The target was a lipocalin-like domain-containing protein from an unclassified Geobacter, and the sequence used may represent only one domain of it.

Target sequence: MKRSLCLITIFMLIAIGCSKPETRLIGKWKSPTVQGFVAEFNKDNTGFTSTVVPGHAGKIAAEMNKLPFKWTISKDGKIKINEDKAEYFGKLAGNTLELEVNGATVVLEKAK

The binder was an antibody Fv, made of a heavy-chain and a light-chain variable domain.

Starting design: VH: EVQLLESGGGLVQPGGSLRLSCAASGFTLKDYIMSWVRQAPGKGLEWVSAINRDGSTTYYADSVKGRFTISRDNSKNTLYLQMNSLRAEDTAVYYCARLIMIGSIYIDLWGRGTLVTVSS VL: QSVLTQPPSVSAAPGQKVTISCSGSSSNIGSHEVSWYQQLPGTAPKLLIYDNNKRPSGIPDRFSGSKSGTSATLGITGLQTGDEADYYCGTFDDSLNSLVFGGGTKLTVL

Predicted complex (target, then binder):
Amino acid sequence: MKRSLCLITIFMLIAIGCSKPETRLIGKWKSPTVQGFVAEFNKDNTGFTSTVVPGHAGKIAAEMNKLPFKWTISKDGKIKINEDKAEYFGKLAGNTLELEVNGATVVLEKAK
Amino acid sequence: EVQLLESGGGLVQPGGSLRLSCAASGFTLKDYIMSWVRQAPGKGLEWVSAINRDGSTTYYADSVKGRFTISRDNSKNTLYLQMNSLRAEDTAVYYCARLIMIGSIYIDLWGRGTLVTVSS
Amino acid sequence: QSVLTQPPSVSAAPGQKVTISCSGSSSNIGSHEVSWYQQLPGTAPKLLIYDNNKRPSGIPDRFSGSKSGTSATLGITGLQTGDEADYYCGTFDDSLNSLVFGGGTKLTVL
């Protein structure tokens, strides 16, 4: 593994700032305002959204409520999502993801 | 008016196959998780299978796993159940069902049912 | 042999009240919301109660539901002859990873 200055600062200070937008997008996101709304973006440019209230229905409800999509992201953080025949847009700004769904903006934050 | 209408039931010998169809009207099928529930004559209700909105995730009861296949064609607003290797125990009225799974799990719309009889 | 136990039958006179019990365990009613279904003779089931105590549009308020611990109860007041039906409770069971239904209760209005 290369031990560049950027990698050293990741361990110590700000190495995350060297990441490309798609690296920052990949992972799990949850809405602090739309209860139970989550989105996951995978390395292979797939992902899903789901709405499941935590502490309710078991594993089957979580799987059954997934809506799969495919995505791309531009260098300026603009996101295009294709879900079935519908096309949605979003924007990655820092640690915040904004998705435009049915004329409304849903704000998400990175989940661990 | 919203409704579900099943078809494809009938008499079949053990080991045979049938394909059930369920036509949805008054609503858009692709927006809903769908299910099949069966009721043996004079008996209660058994959850058989379920399928998510785009068909990518399915559920089957252990009693039918490996023999039954649920599918959907959202462009035709239709749900299907392919039933293979049928047994006498599969004799039942089969209901197409609209399944709600946001937190709790329940059926908010039932079809009229179609009778499947497995007998020699 | 359902994991949810209901009495096989109940009866009462027109205008009276009846309750139908549904007994389960911590893996089902103790952890999940209960629904109730009415099946009139020769017809498909119909949703009567969801989320323990909520009525869908079109279900009169003389039908009520409740849940306590691992048991649920359907209440019907002002009984009518048209209420003669089989009644099923339903909920999710974590151990079976399945929606489960009670064995059903036949209501007779005398």
């Amino acid at each position: 593994m290369k031990r560049s200055l950027c990698l050293i600062t990741i361990f110590m200070l700000i190495a995350i700032g060297c990441s490309k937008p798609e690296t920052r997008l990949i992972g799990k996101w949850k809405s602090p305002t739309v209860q139970g709304f989550v989105a996951e973006f995978n390395k292979d440019n797939t992902g899903f959204t789901s709405t499941v209230v935590p502490g309710h229905a078991g594993k089957i409800a979580a799987e059954m409520n997934k809506l799969p999509f495919k995505w791309t992201i531009s260098k300026d953080g603009k996101i295009k999502i294709n879900e079935d025949k519908a096309e949605y847009f979003g924007k990655l700004a820092g640690n915040t993801l904004e998705l435009e769904v049915n004329g409304a903006t849903v704000v998400l934050e990175k989940a661990k | 008016e919203v409704q579900l209408l099943e078809s494809g039931g009938g008499l079949v010998q053990p080991g045979g196959s049938l394909r059930l169809s369920c036509a949805a009207s008054g609503f858009t099928l692709k927006d809903y998780i769908m299910s099949w529930v069966r009721q043996a004559p004079g008996k209660g209700l058994e959850w058989v299978s379920a399928i998510n909105r785009d068909g990518s995730t399915t559920y089957y009861a252990d009693s039918v796993k490996g023999r039954f296949t649920i599918s959907r064609d959202n462009s035709k607003n239709t749900l299907y159940l392919q039933m293979n290797s049928l047994r006498a125990e599969d004799t039942a009225v089969y209901y197409c069902a609209r399944l709600i799974m946001i937190g709790s799990i329940y059926i908010d719309l039932w079809g009229r049912g179609t009778l499947v009889t497995v007998s020699s | 042999q359902s994991v949810l136990t209901q009495p096989p039958s109940v009866s009462a006179a027109p205008g009276q009240k009846v309750t139908i019990s549904c007994s389960g365990s911590s893996s089902n009613i103790g952890s999940h919301e209960v629904s109730w279904y009415q099946q009139l003779p020769g017809t498909a089931p119909k949703l009567l109660i969801y989320d323990n105590n909520k009525r869908p549009s079109g279900i009169p308020d003389r039908f009520s539901g409740s849940k306590s611990g691992t048991s649920a109860t359907l209440g019907i007041t002002g009984l009518q002859t048209g209420d003669e039906a089989d009644y099923y409770c339903g909920t999710f069971d974590d151990s079976l990873n399945s929606l489960v239904f009670g064995g059903g209760t036949k209501l007779t209005v005398l």

Residues are numbered sequentially along each chain, not by an antibody convention. The site on the target centred on a helical stretch that included His56, Ala57, Ile60, Ala61, Glu63, Met64 and Asn65. Around it lay the target's strand residues Thr51, Leu67, Pro68 and Glu83 and loop residues such as Val53 and Lys66. All structures and outcomes described here were computed, and none was measured by experiment.

The first mutant carried light-chain His32→Asn in CDR-L1, where the histidine rested against target Ala57. It scored about level with the starting design, which remained the running best. The asparagine only grazed Ala57, so close contact between the ring and this small side chain seemed to contribute little.

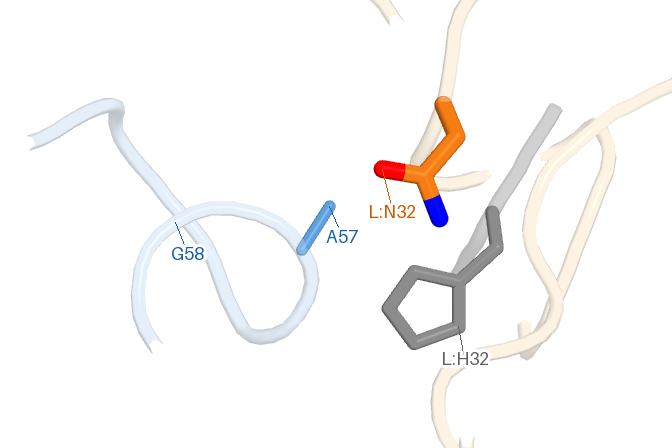
Light-chain His32→Asn beside target Ala57 and Gly58, with the old side chain gray, the new one orange and the target's residues blue. Each close-up shows one of several predicted models, with close polar atoms joined by dashes; a bond that most other predictions lack is treated as absent in the text.

The next mutant combined heavy-chain Ile33→Phe, Asp54→Ile and Met101→Tyr. Ile33, in CDR-H1, lay against target Met64, and Asp54, in CDR-H2, against target Pro68. Met101, in CDR-H3, touched target Ile60 and Met64 and made a backbone hydrogen bond to Asn65. The modelled interaction got weaker, and the mutant could not be placed reliably on the target. Two rigid rings may have crowded the helix where aliphatic side chains had fitted, but no single edit could be blamed.

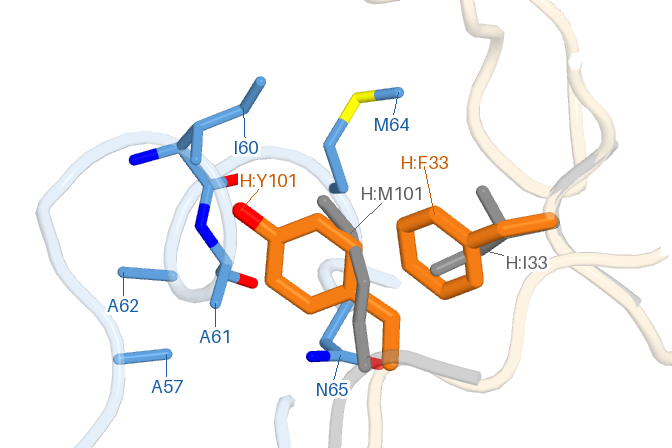
Heavy-chain Met101→Tyr and Ile33→Phe, laid onto the earlier pose near target Ile60, Ala61, Met64 and Asn65.

Heavy-chain Ile33→His then changed that neighbour of target Met64 on its own. This edit was predicted to diminish binding and left no dependable pose. A polar imidazole was probably a poorer partner for the nonpolar methionine than isoleucine had been.

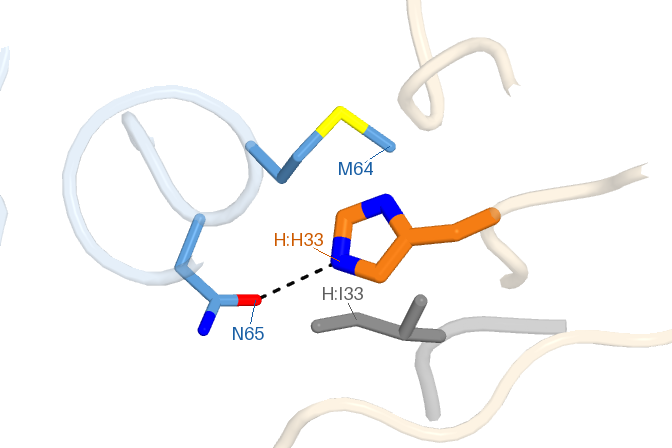
Heavy-chain Ile33→His beside target Met64 and Asn65.

Another mutant joined heavy-chain Ala50→Ile, Met101→Tyr and Gly103→His. Ala50, in CDR-H2, only just reached target Met64, Met101 lay across target Ile60 and Met64, and Gly103, in CDR-H3, brushed target His56 and Ala57. The combination scored below the running best, and its placement was uncertain. All three edits added bulk facing the helix, which may have been more than the interface could accommodate.

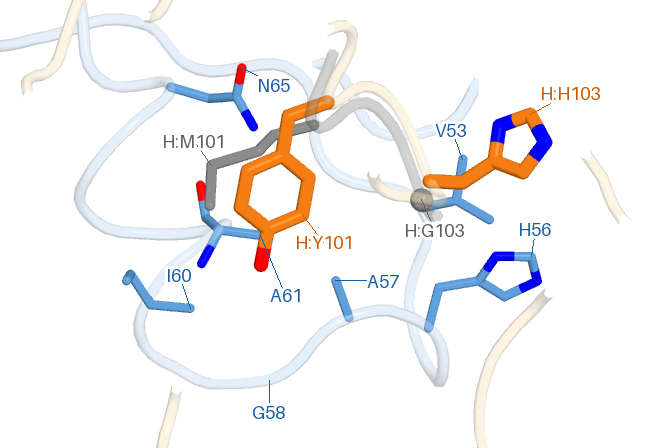
Heavy-chain Met101→Tyr and Gly103→His, laid onto the earlier pose near target His56, Ala57, Ile60 and Asn65.

Heavy-chain Tyr59→Asn replaced a CDR-H2 ring that leaned on target Ile60. The result was a weaker modelled interaction, with no trustworthy arrangement of the complex. A short, polar amide presumably could not cover the isoleucine as the broad aromatic face had.

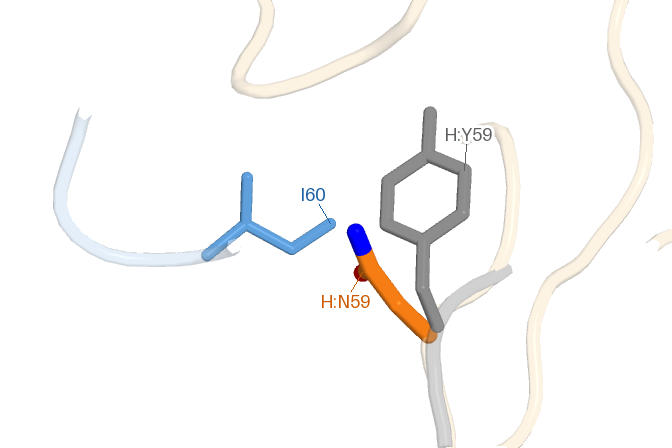
Heavy-chain Tyr59→Asn, laid onto the earlier pose beside target Ile60.

Heavy-chain Ile33→Tyr and Ser56→Val were next tested with light-chain Phe92→Tyr. Ile33 contacted target Met64, Ser56 in CDR-H2 skimmed target Pro68, and Phe92 in CDR-L3 met target Ile60. Together the edits were predicted to diminish binding, and the pose became unreliable. A ring at heavy-chain position 33 was again a plausible cause, although the other two edits could not be excluded.

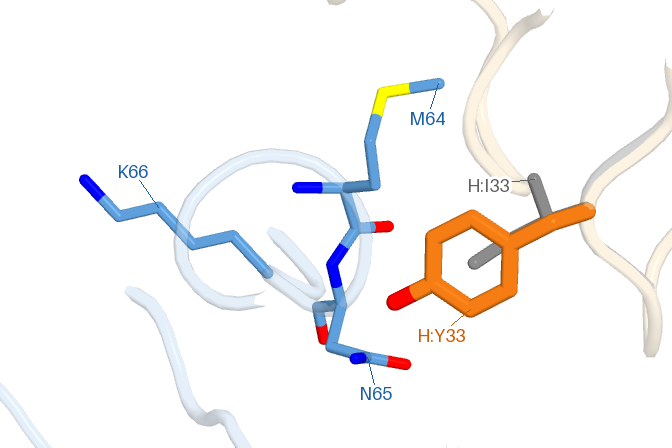
Heavy-chain Ile33→Tyr, laid onto the earlier pose near target Met64, Asn65 and Lys66.

The following mutant carried heavy-chain Ile33→Val, Ala50→Gly and Thr57→Glu. All three original residues bordered target Met64, Ala50 only lightly, and Thr57 in CDR-H2 also touched target Glu63. This mutant scored below the running best and could not be positioned with confidence. Trimming two side chains may have left Met64 poorly enclosed, and the new glutamate may have been repelled by Glu63, but these effects were not separated.

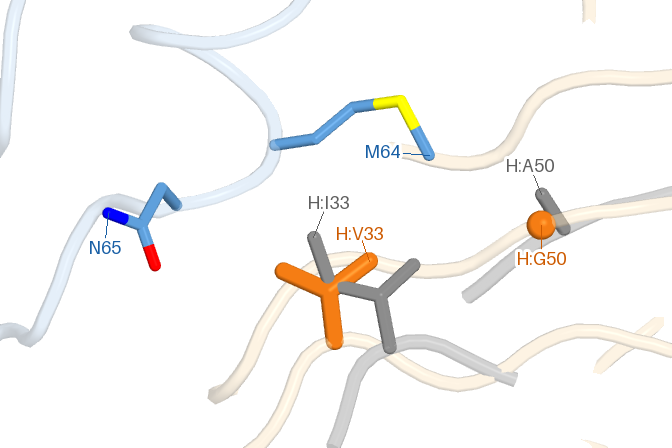
Heavy-chain Ile33→Val and Ala50→Gly beside target Met64 and Asn65.

Heavy-chain Gly103→Ser added a small side chain where the glycine had brushed target His56 and Ala57. Predicted binding was essentially unchanged, and the edit was not kept. The serine made only a glancing contact with target Val53, which suggested that a small residue was tolerated here without adding much.

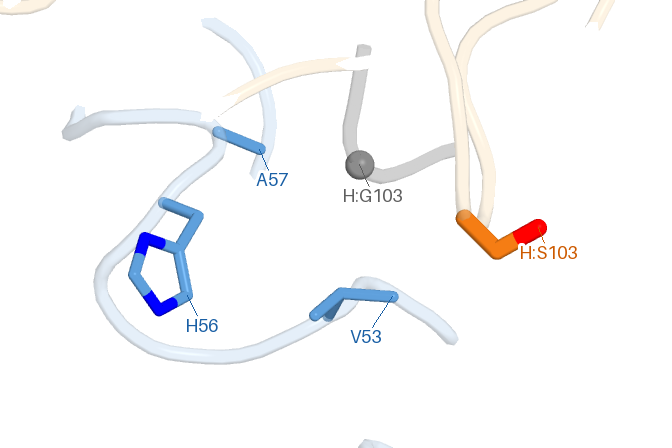
Heavy-chain Gly103→Ser near target Val53, His56 and Ala57.

Heavy-chain Arg53→Gln altered a CDR-H2 residue that hydrogen-bonded to target Asn65 and lay along target Leu67. The modelled interaction weakened, and no convincing pose emerged. Glutamine can also donate hydrogen bonds, but it is shorter and uncharged, and it may have been unable to serve both target residues at once.

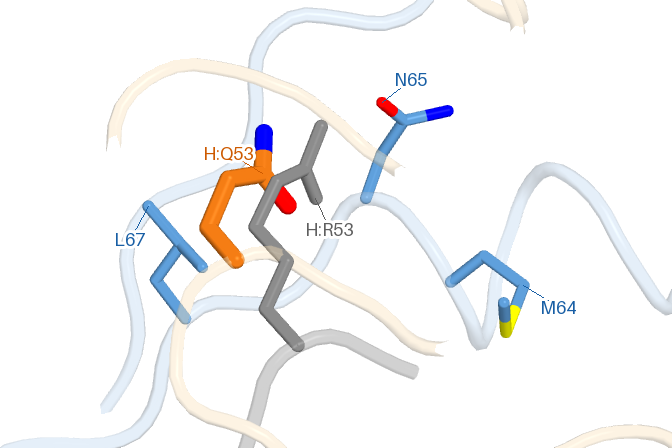
Heavy-chain Arg53→Gln near target Met64, Asn65 and Leu67.

Heavy-chain Lys30→Asn and Asn52→Leu were then combined with light-chain His32→Met. Lys30, in CDR-H1, made marginal contact with target Asp84, Asn52 in CDR-H2 pressed against target Met64, and His32 against target Ala57. The mutant scored below the running best, and its binding geometry was left in doubt. Losing a positive charge near an acidic residue, or fitting a bulkier leucine beside Met64, could each have been responsible.

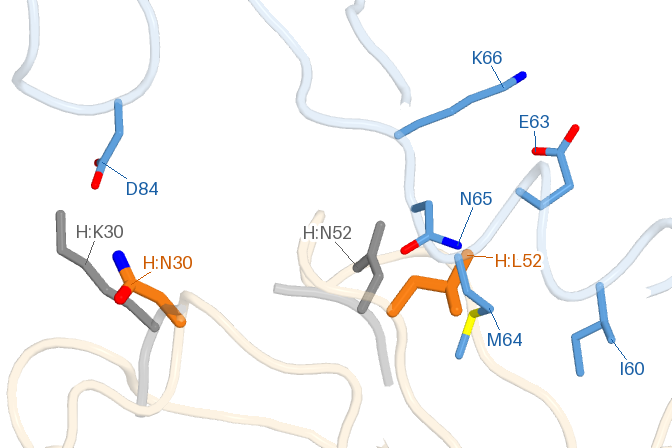
Heavy-chain Asn52→Leu and Lys30→Asn, laid onto the earlier pose near target Glu63, Met64, Asn65 and Asp84.

Light-chain Phe92→His exchanged the ring touching target Ile60 for a smaller, more polar one. The modelled interaction stayed about the same, so the starting design was still the running best. The histidine settled against target Gly58 instead, while light-chain Asn97 gained a hydrogen bond to the backbone of target Ile60. The new contacts may have offset the lost one.

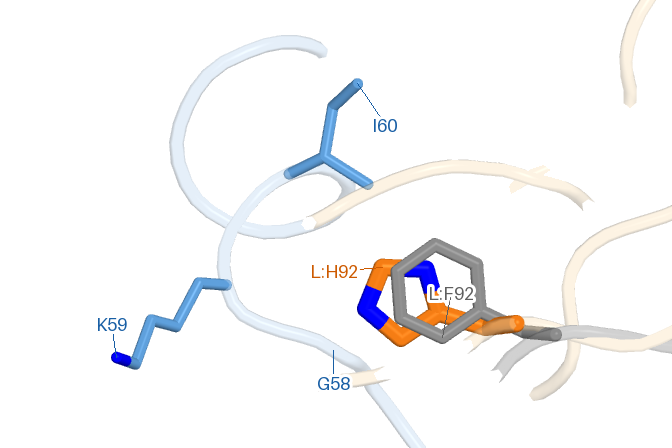
Light-chain Phe92→His near target Gly58, Lys59 and Ile60.

Heavy-chain Asn52→Gly removed a side chain that pressed against target Met64. This edit was predicted to boost binding greatly, and the mutant became the running best. The glycine itself scarcely reached Met64, but neighbouring heavy-chain Arg53 gained a backbone-to-backbone hydrogen bond with that residue. Heavy-chain Lys30 also came against target Glu83 and formed a salt bridge with it. The likely explanation was that the asparagine had acted as a spacer, and that glycine gave CDR-H2 the room or flexibility to approach the end of the helix. The gains thus appeared at residues that had not been edited.

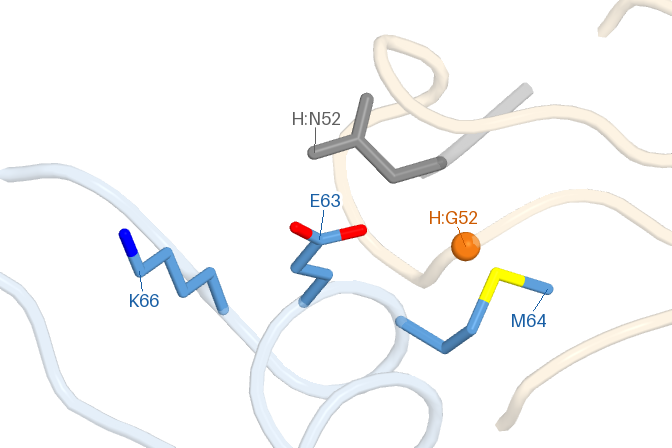
Heavy-chain Asn52→Gly near target Glu63, Met64 and Lys66.

With that glycine in place, heavy-chain Ile33→Leu and Arg53→Leu were tested alongside light-chain Ser31→Thr. Ile33 touched target Met64. Arg53 bonded to the backbones of target Met64 and Asn65 and lay against Asn65 and Leu67, while Ser31 in CDR-L1 had no consistent contact. The mutant scored below the new running best. Both leucines kept the packing of their predecessors, and the backbone bond to Met64 survived, but the hydrogen bond to Asn65 disappeared. Heavy-chain Lys30 and Tyr59 also lost their packing against target Glu83 and Met64, respectively. Leucine's lack of a side-chain hydrogen-bond donor at position 53 probably mattered, though that edit was not isolated.

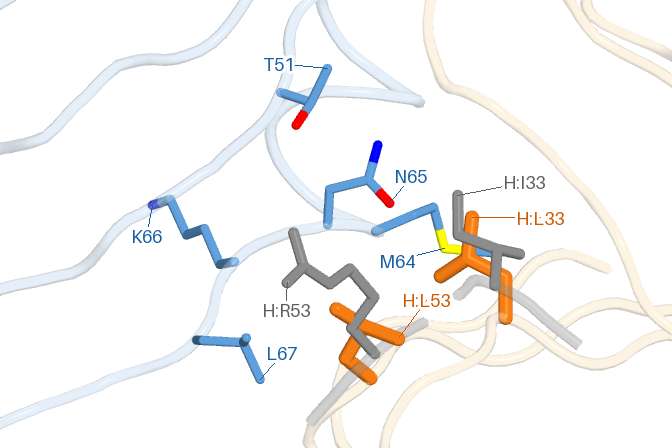
Heavy-chain Arg53→Leu and Ile33→Leu near target Met64, Asn65 and Leu67.

Heavy-chain Gly52→Phe put a large ring where the glycine had made only slight contact with target Met64. The modelled interaction got much weaker, and the complex had no reliable pose. This supported the inference that the position needed open space, since glycine had outperformed both asparagine and phenylalanine, and leucine had appeared only in a lower-scoring combination.

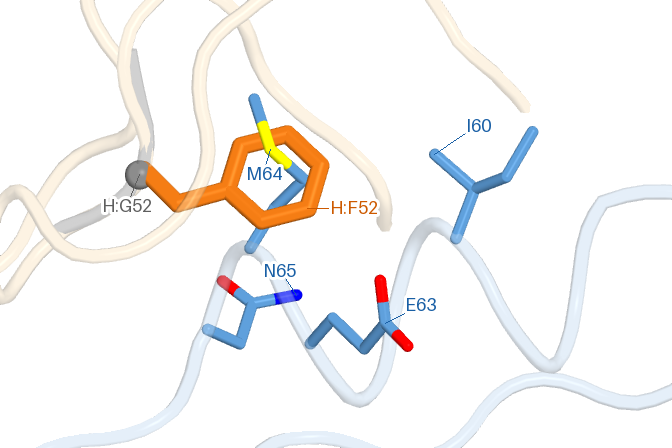
Heavy-chain Gly52→Phe, laid onto the earlier pose near target Ile60, Glu63, Met64 and Asn65.

A further mutant added heavy-chain Ala50→Met and light-chain His32→Asn and Phe92→Trp to the running best. In that design, Ala50 just reached target Met64, His32 just reached target Ala57, and Phe92 rested on target Ala57 and Ile60. The combination was predicted to boost binding and became the running best. The methionine now lay firmly against Met64, the tryptophan kept both contacts of the phenylalanine, and the asparagine remained marginal. Light-chain Asp94 also gained a backbone hydrogen bond to target His56. A flexible methionine may have filled space beside Met64, and the larger ring may have covered the helix better. Neither was tested alone, although His32→Asn had made little difference in the starting design.

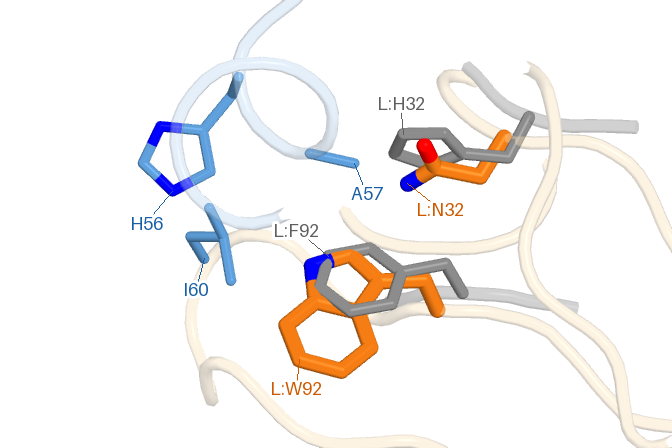
Light-chain Phe92→Trp and His32→Asn near target His56, Ala57 and Ile60.

This mutant was the best overall, carrying heavy-chain Ala50→Met and Asn52→Gly and light-chain His32→Asn and Phe92→Trp. It scored far above the starting design, although its interface was predicted with only moderate confidence.

Final design: VH: EVQLLESGGGLVQPGGSLRLSCAASGFTLKDYIMSWVRQAPGKGLEWVSMIGRDGSTTYYADSVKGRFTISRDNSKNTLYLQMNSLRAEDTAVYYCARLIMIGSIYIDLWGRGTLVTVSS VL: QSVLTQPPSVSAAPGQKVTISCSGSSSNIGSNEVSWYQQLPGTAPKLLIYDNNKRPSGIPDRFSGSKSGTSATLGITGLQTGDEADYYCGTWDDSLNSLVFGGGTKLTVL

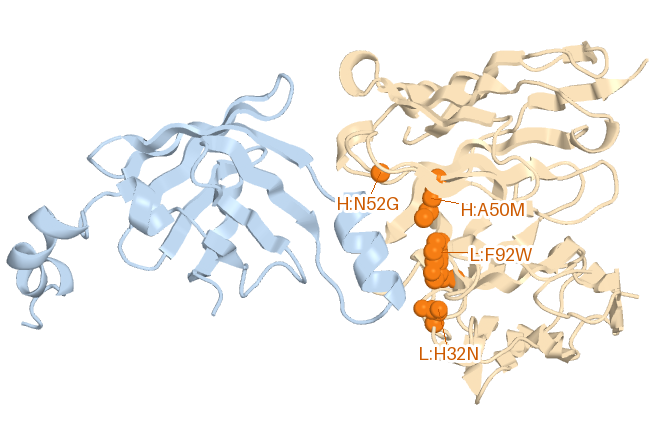
The whole final complex, with the target pale blue, the binder pale orange and the side chains that differ from the start shown as orange spheres.

The predictions favored a binder that enclosed target Met64 and Ile60 with well-fitted, largely nonpolar side chains. In the final design, heavy-chain Ile33, Met50, Thr57 and Tyr59 surrounded Met64, while heavy-chain Tyr59 and Met101 and light-chain Trp92 and Asn97 covered Ile60. The clearest preference was for glycine at heavy-chain position 52, next to a long, hydrogen-bonding arginine at position 53 that met target Met64, Asn65 and Leu67. Polar contacts completed the interface, from heavy-chain Lys30 to target Glu83, heavy-chain Met101 to target Asn65 through a backbone bond, and light-chain Asp94 and Asn97 to target His56.

The predictions disfavored bulk at heavy-chain position 52, histidine at 33, glutamine at 53 and a small polar residue at 59. Phenylalanine or tyrosine at heavy-chain position 33 and tyrosine at 101 also looked unpromising, though they were tested only in combinations. Light-chain positions 32 and 92 and heavy-chain position 103 were more forgiving, each accepting at least one substitution with little change in predicted binding.